# Minibinder substitutions against a bdelloid F-box domain-containing protein

The target is an F-box domain-containing protein from Bdelloidea, or possibly one domain of it: MENSCIQLNDLPDEILMIIFKKLTNMAVLYSLMDVNKRLNKIVHDTAFTNRLTLYASTTDGFIVPLPDYILDRFCLHILPKIYHKVKCLNLESVSIKRILLATNYPNLTGLALYNVQDGIVLDLLTGKIFYFDSSNHRYIKGISQLELFE

The starting design is an 89-residue minibinder: MSYKSSKIHKNSEEQLEALKEAPKDSPLKRIIRGLIFYVIEKADFTEEEKEKLKKIAEDINTDDKDKVEDAFFELQDIVRKYKKRKKSQ

Predicted starting complex, target first:
Amino acid sequence: MENSCIQLNDLPDEILMIIFKKLTNMAVLYSLMDVNKRLNKIVHDTAFTNRLTLYASTTDGFIVPLPDYILDRFCLHILPKIYHKVKCLNLESVSIKRILLATNYPNLTGLALYNVQDGIVLDLLTGKIFYFDSSNHRYIKGISQLELFE
Amino acid sequence: MSYKSSKIHKNSEEQLEALKEAPKDSPLKRIIRGLIFYVIEKADFTEEEKEKLKKIAEDINTDDKDKVEDAFFELQDIVRKYKKRKKSQ
């Protein structure tokens, strides 16, 4: 009788990278951060931290907010550990303020906002949700692209 | 006549400082200009407000820190009036 069970720890890093790249960066970070030392090193790679899409989709293709328990883990634990690696954020209108105010993003260069409402754009314009940490005044130089979707 | 001093939001104060330090046509100033023209097209501003917003967009995109600051405070005022008007509808 052969045992064909393969565990993640048995695979080379190259194979783990191929597997993880078939998942969303959100799923990789949420599920695998702090599981063990090896996986933690892998998921901190720029392949998984540079571009984050922090919303869910229905089967009909509608963009909806993440559940609060997922947002809690991202805003309180995950984002504070990788914020300096985040270059692009894809966000939806309900959670945009919480995510953008959870930490600074000194290397943020792209921001895509979905289900945008007038109030969100006015808050961006007047600096209500645009955060510049006074200890890291270089944050503003990085933002070169903003996309708005209704 | 009394003036009510309103404290600028902490994030708004930091954005003003970033705008004052950013060079003309920098990525930040291009983004702010784009947001202004977006709301000119999409929001329900009066024609007088739209002309002020166009002037604000010009003044923010300068190296003159006093012009940038004056324009930013005018922008705050226009947005505040707009939000008050929309709430009363």

The site centres on a target helix bearing Val121, Leu122, Leu125 and Thr126, with Leu146 and Leu148 on a nearby strand. Binder helices 2 and 4 lie against this largely nonpolar surface, while helix 1 follows the target loop from Gly127 to Phe132. Residues numbered above 100 here belong to the target, and the rest to the binder.

All structures and outcomes below are computed, and none rests on a binding measurement.

## 1. Q15M

The interaction made by the Q15M mutant is predicted to gain strength over the starting design. In helix 1, Gln15 hydrogen-bonds to the backbone of the target's Leu124 and Leu125. Methionine gives up those bonds, stays against Gly127 and reaches Ile140, while the binder's Asn11 gains a hydrogen bond to the Phe130 backbone. A flexible nonpolar chain probably suits this spot because it covers hydrophobic surface without burying an amide. Met15 is carried forward.

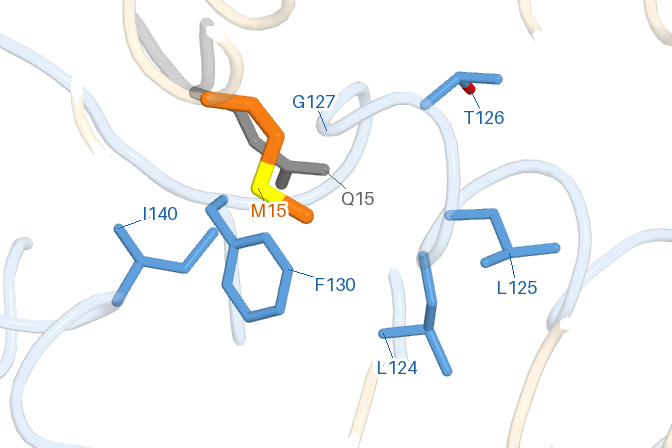
Q15M near the target's Leu124, Leu125, Gly127 and Ile140, with the old side chain gray, the new one orange and target residues blue. Each close-up shows one of several predicted models, with close polar atoms joined by dashes; some don't hold up in repeat predictions, and the text doesn't count them.

## 2. E14L, Y38W and F72Y

The mutant combining E14L, Y38W and F72Y gains predicted affinity over the best design so far. In helix 2, Trp38 drops the tyrosine's hydrogen bond to the target's Glu150, but its larger ring keeps Val121 and Leu148 and extends over Val116, Gln117 and Asp118. In helix 4, Tyr72 hydrogen-bonds to the backbone of Leu125 and Thr126, which phenylalanine only grazes. Leu14 rests on Phe132 as the glutamate does. This mutant cannot apportion the credit, and all three substitutions are kept.

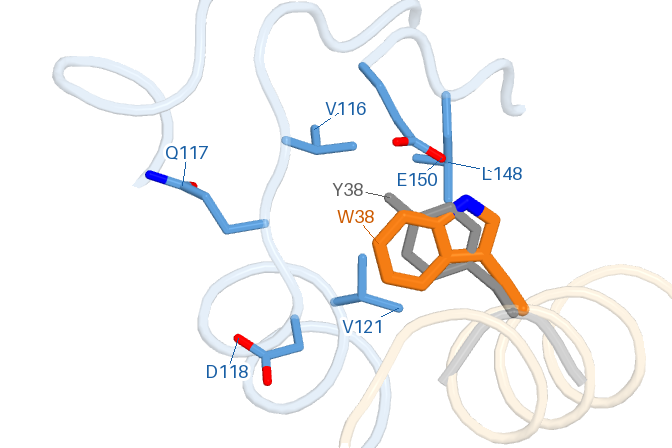
Y38W with the target's Val116, Gln117, Asp118, Val121, Leu148 and Glu150.

## 3. E17N

In terms of predicted binding, E17N leaves the binder on par with the best design so far. Glu17, in helix 1, only brushes the target's His137, and the shorter asparagine makes no lasting contact. There seems to be little to lose here, and Glu17 stays.

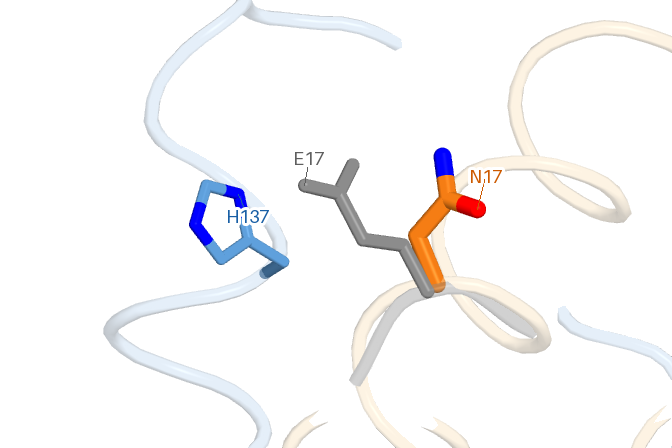
E17N beside the target's His137.

## 4. I36Y

When I36Y is introduced, the modelled complex is about as tight as before. Both side chains rest on the target's Leu125 from helix 2. The aromatic ring finds no additional partner, which may be why its bulk brings no benefit. Ile36 is retained.

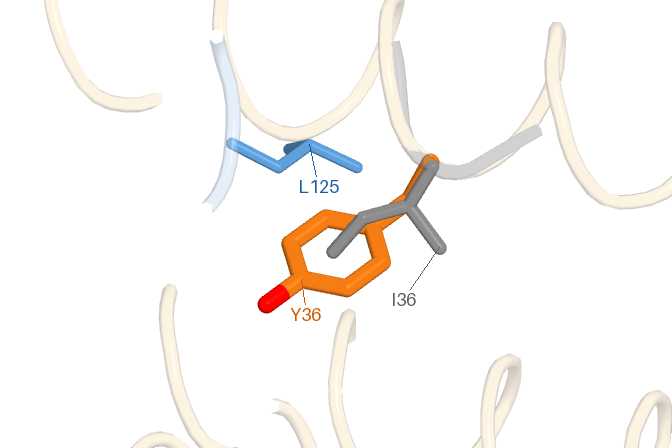
I36Y next to the target's Leu125.

## 5. A22S and Q76N

The interaction made by the mutant with A22S and Q76N gains predicted strength over the best design so far. In helix 4, the shorter Asn76 settles against the target's Thr126, which Gln76 by now hardly reaches. Ser22, in the loop after helix 1, grazes Lys141, whereas alanine has no stable contact. The binder's His9 also meets Lys128, although Tyr72 loses its bond to Thr126. These small shifts do not single out a cause. Both substitutions are carried forward.

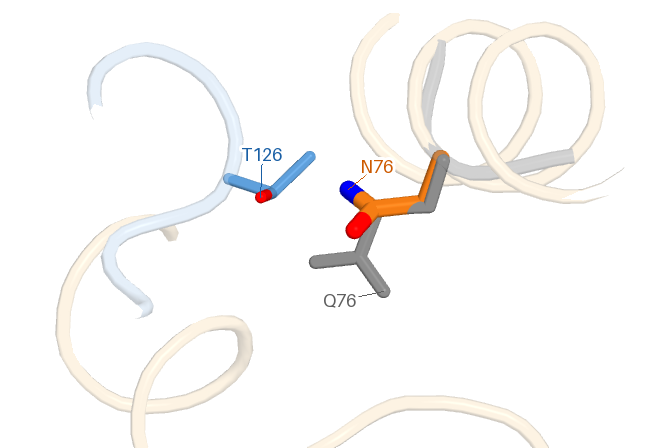
Q76N against the target's Thr126.

## 6. L14E and Y72F

The mutant with L14E and Y72F roughly keeps its predicted affinity. Glu14 still lies on the target's Phe132 and exchanges contact with His137 for a salt bridge to Arg138. Phe72 cannot hydrogen-bond to the Leu125 backbone, but it leans on Thr126.

Since this undoes two of the substitutions in mutant 2 at no clear cost, Trp38 is the likeliest source of that gain, though the background has changed in between. Leu14 and Tyr72 remain.

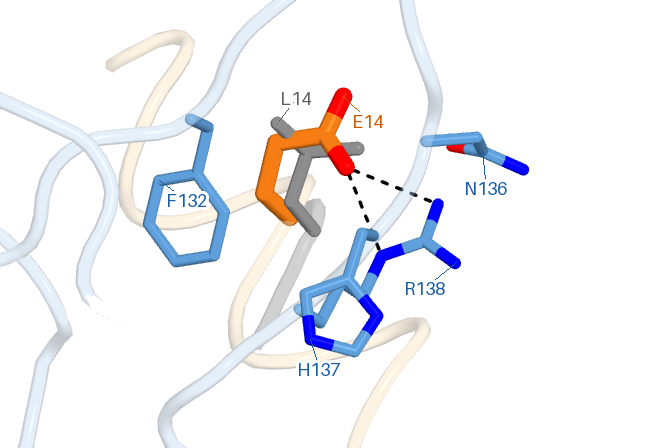
L14E among the target's Phe132, Asn136, His137 and Arg138.

## 7. L35M

For binding the target, L35M presumably makes the binder neither better nor worse than the best design so far. Leu35 sits in helix 2 at the heart of the interface, touching the target's Val121, Leu124, Leu125, Leu146 and Leu148. Methionine keeps all but Leu148, so another nonpolar chain of similar volume appears to fill the space adequately. Leu35 stays.

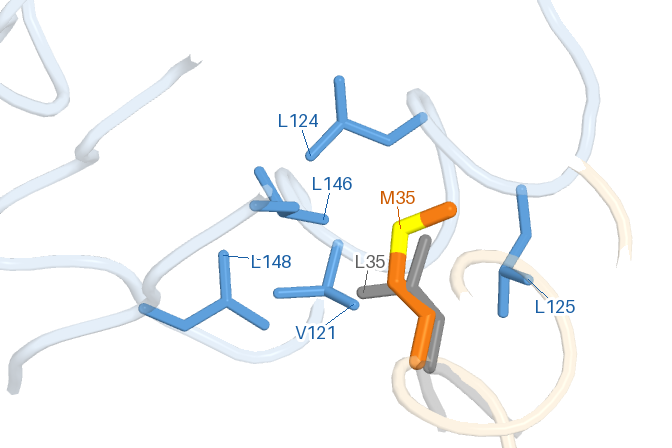
L35M amid the target's Val121, Leu124, Leu125, Leu146 and Leu148.

## 8. L75I

When L75I is introduced, the complex is predicted to be essentially no different. Leu75 reaches the target's Leu125 from helix 4, and isoleucine, which branches closer to the backbone, loses that contact. Leu35 also leaves Leu148, while Tyr72 regains its bond to Thr126. Other binder residues cover Leu125, perhaps making this contact dispensable. The substitution is not adopted.

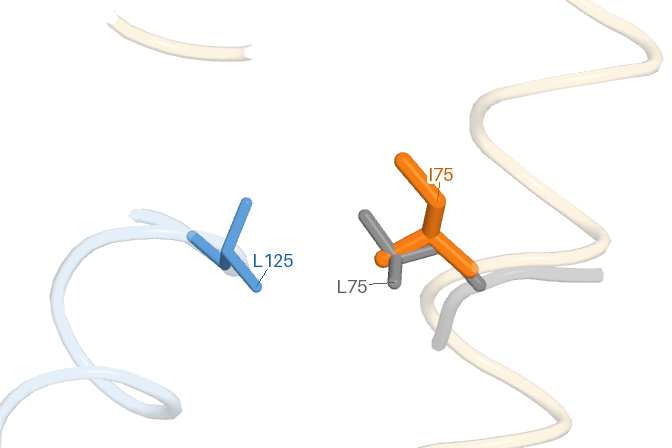
L75I near the target's Leu125.

## 9. Y82F

The interaction made by the Y82F mutant keeps the predicted strength of the best design so far. Removing the hydroxyl from this helix 4 residue ends its hydrogen bond and packing with the target's Asp118, but the ring stays on Leu122. The binder's Lys86 forms a salt bridge with Asp118, which may compensate. Tyr82 is retained.

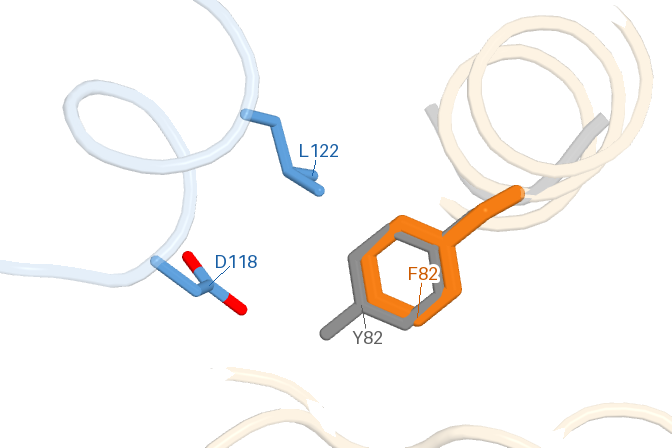
Y82F with the target's Asp118 and Leu122.

## 10. S12N and L14A

The mutant with S12N and L14A loses predicted affinity. In helix 1, Ser12 hydrogen-bonds to the backbone of the target's Thr126, whereas the larger asparagine merely skims Thr126 and Lys128. His9 loses Lys128 too. Ala14 still touches Phe132 and His137, but has less surface to offer than leucine. Either the missing bond or the thinner packing could be responsible, and neither substitution is kept.

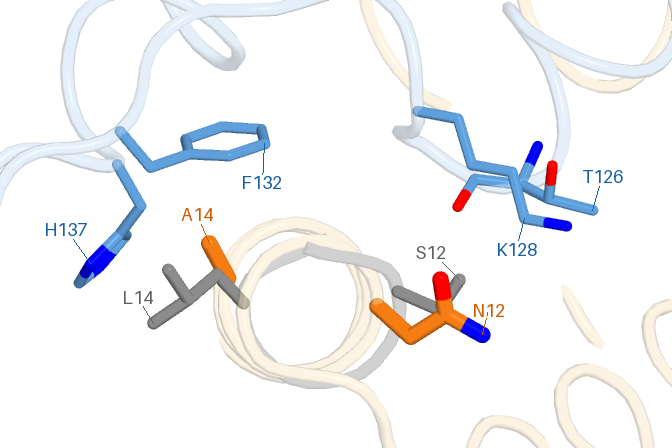
L14A and S12N with the target's Thr126, Lys128, Phe132 and His137.

## 11. L35Y and F45W

In terms of predicted binding, L35Y with F45W makes the binder far inferior to the best design so far. Tyr35 hydrogen-bonds to the backbone of the target's Leu146 and Leu148, but abandons Val121, Leu124 and Leu125. The binder's Ile31, Trp38 and Leu75 also lose their hold on Ile143, Leu148 and Leu125, respectively. Trp45, in the loop after helix 2, lies on Leu122 as phenylalanine does.

The pattern suggests that a long, rigid ring at position 35 disrupts the hydrophobic centre more than new hydrogen bonds can repay, although Trp45 may contribute. Both are discarded.

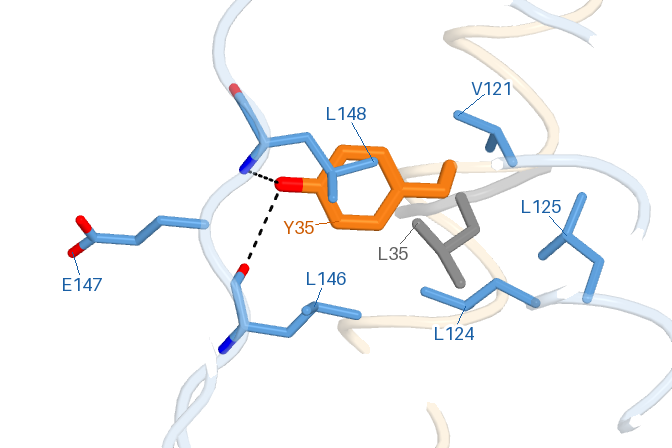
L35Y with the target's Val121, Leu124, Leu125 and strand residues Leu146 to Leu148.

## 12. R30P, I32V and Y82F

When R30P, I32V and Y82F are introduced together, the modelled complex is weaker. Phe82 behaves as in mutant 9, where it is harmless alone, so suspicion falls on the two helix 2 substitutions. Val32 is smaller than isoleucine and nearly loses the target's Leu125. Position 30 makes no steady target contact either way, but proline lacks a backbone NH and could distort the helix. None is carried forward.

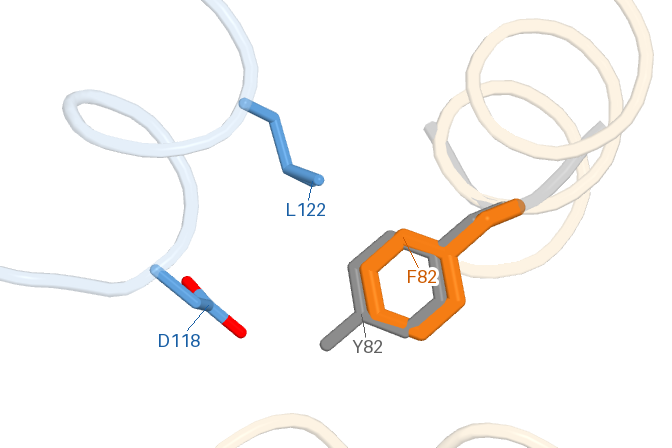
Y82F beside the target's Asp118 and Leu122.

## 13. N11Y and S12T

The interaction made by the mutant with N11Y and S12T loses predicted strength against the best design so far. Asn11 hydrogen-bonds to the backbone of the target's Phe130 and lies against Phe132, and tyrosine trades both for contact with Tyr131. Thr12 preserves the bond to Thr126. Leu14, Met15 and Leu35 lose contact with His137, Phe130 and Leu124, respectively, suggesting that one or both bulkier residues unseat helix 1. Asn11 and Ser12 stay.

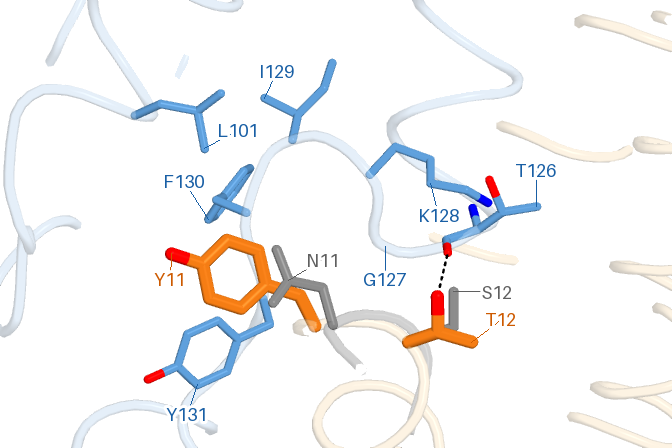
N11Y and S12T along the target loop from Thr126 to Tyr131.

## 14. S12T, E17F and V39M

The mutant carrying S12T, E17F and V39M loses predicted affinity. Thr12 again keeps the backbone bond to the target's Thr126, and Phe17 rests on His137. In helix 2, Met39 retains Val121 and Leu122 but touches Asp118 in place of Leu125. Ile36 also leaves Leu125, and Glu21 loses a salt bridge to Lys141. Poorer coverage of Leu125 is a plausible cause, but Thr12 is shared with mutant 13 and cannot be cleared. All three are dropped.

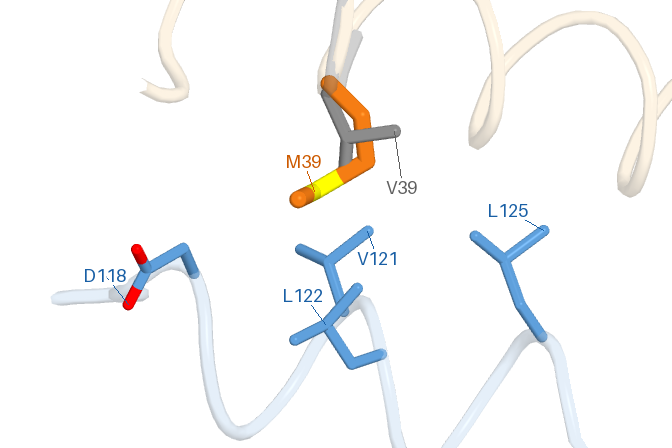
V39M with the target's Asp118, Val121, Leu122 and Leu125.

## 15. K83E

In terms of binding the target, K83E presumably puts the binder level with the best design so far. Lys83, in helix 4, touches the target's Leu122 and forms a salt bridge with Asp123, but also lies near the positive Lys128. Glutamate gives up both contacts and sits near the negative Asp123. With mixed charges nearby, neither sign may have a clear advantage, though the contacts do not fully explain the tolerance. Lys83 remains.

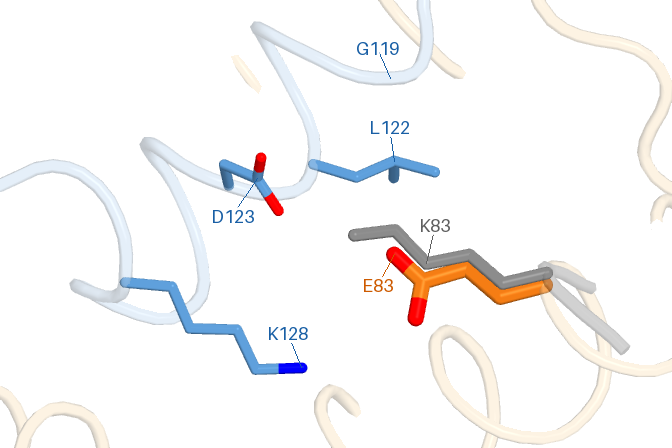
K83E near the target's Gly119, Leu122, Asp123 and Lys128.

## 16. I31H

When I31H is introduced, the complex is predicted to be weaker. From helix 2, Ile31 lies on the target's Ile143, Ser144 and Leu146. Histidine swaps Ser144 for Gln145 and adds a hydrogen bond to the Ile143 backbone, while Asn11, Leu14 and Met15 lose contacts with Phe132, His137 and Phe130, respectively. A polar ring probably suits this greasy patch less well and may shift the whole binder. Ile31 stays.

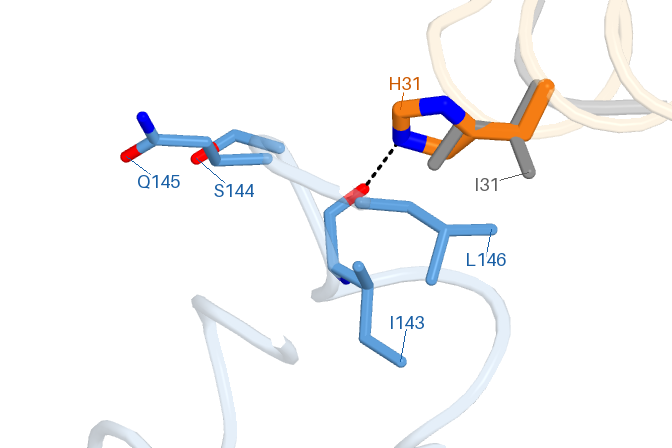
I31H against the target's Ile143, Ser144, Gln145 and Leu146.

## 17. L14R and P27E

The interaction made by the mutant with L14R and P27E holds the predicted strength of the best design so far. Arg14 stays on the target's Phe132, hydrogen-bonds to its backbone and touches Ser134 instead of His137. Glu27, at the start of helix 2, meets Ser144 just as proline does. Position 14 thus seems to accept either charge, perhaps because each side chain has a nonpolar stem to lay on Phe132. Neither substitution is adopted.

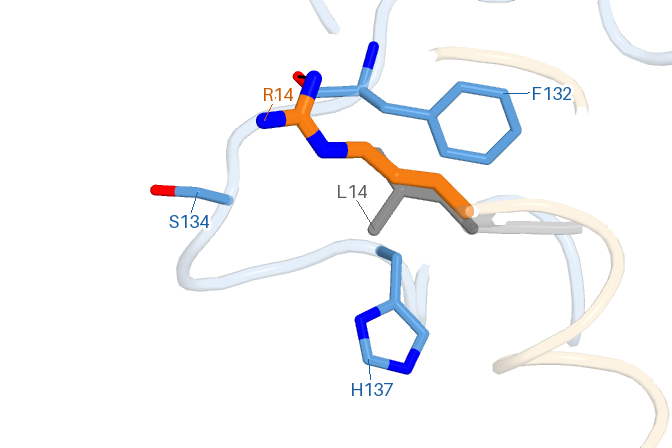
L14R with the target's Phe132, Ser134 and His137.

## 18. S22D

The S22D mutant gains predicted affinity over the best design so far. Where serine only grazes the target's Lys141, aspartate sits against it and forms a salt bridge, the likely source of the gain. Nearby, Glu17 hydrogen-bonds to His137 and Leu14 reaches Asp133 and Ser134, while Met15 leaves Gly127 and Pro27 leaves Ser144. Asp22 is kept.

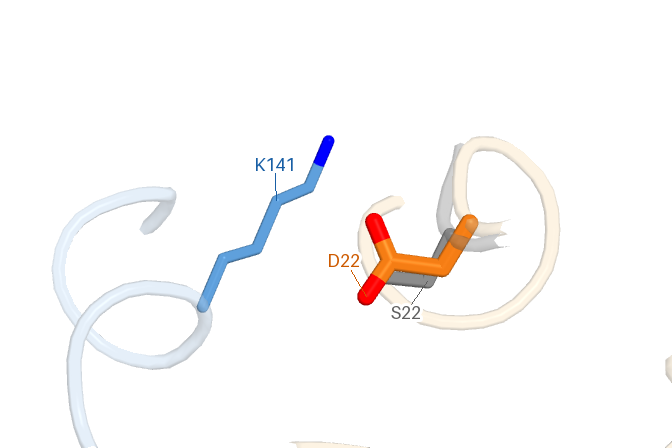
S22D facing the target's Lys141.

## The resulting design

Mutant 18 is the best design overall. It differs from the start by E14L, Q15M, A22D, Y38W, F72Y and Q76N, is predicted to bind far better, and has a confidently modelled interface.

Its sequence is: MSYKSSKIHKNSELMLEALKEDPKDSPLKRIIRGLIFWVIEKADFTEEEKEKLKKIAEDINTDDKDKVEDAYFELNDIVRKYKKRKKSQ

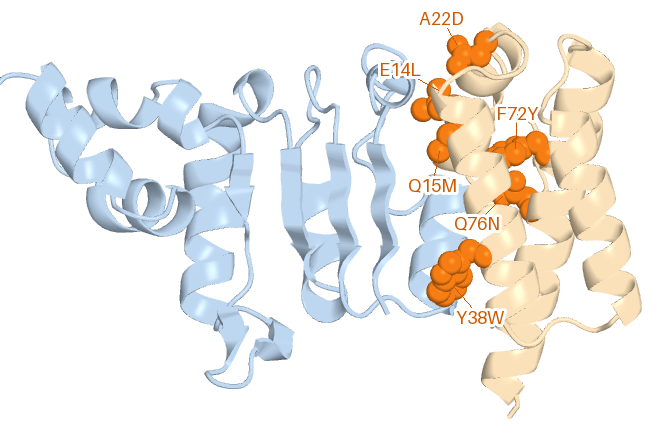
The whole final complex, with the target pale blue, the binder pale orange and side chains that differ from the start as orange spheres.

## What the target wants from a binder

The predictions favor a close-fitting nonpolar face over the target's Val121, Leu122, Leu125, Leu146 and Leu148. Helix 2 supplies most of it through Ile31, Ile32, Val39 and leucine or methionine at 35, with Trp38 spreading toward Val116. Phe45, Val79 and an aromatic ring at 82 cover Leu122, and Asn76 adjoins Thr126.

In helix 1, they favor methionine at 15, against the target's Phe130, Phe132 and Ile140, and the small polar Asn11 and Ser12, which bond to the target backbone. An acid at 22 complements Lys141, in a basic patch that Glu17 and Glu21 also engage. Positions 14, 17, 27, 36, 72, 75 and 83 tolerate some variation.

The predictions argue against histidine at 31 and, with the caveat that these appear only in combinations, against tyrosine at 35, larger residues at 11, 12 or 39, valine at 32 and proline at 30. An added hydrogen bond is not expected to help if it comes at the expense of the hydrophobic fit.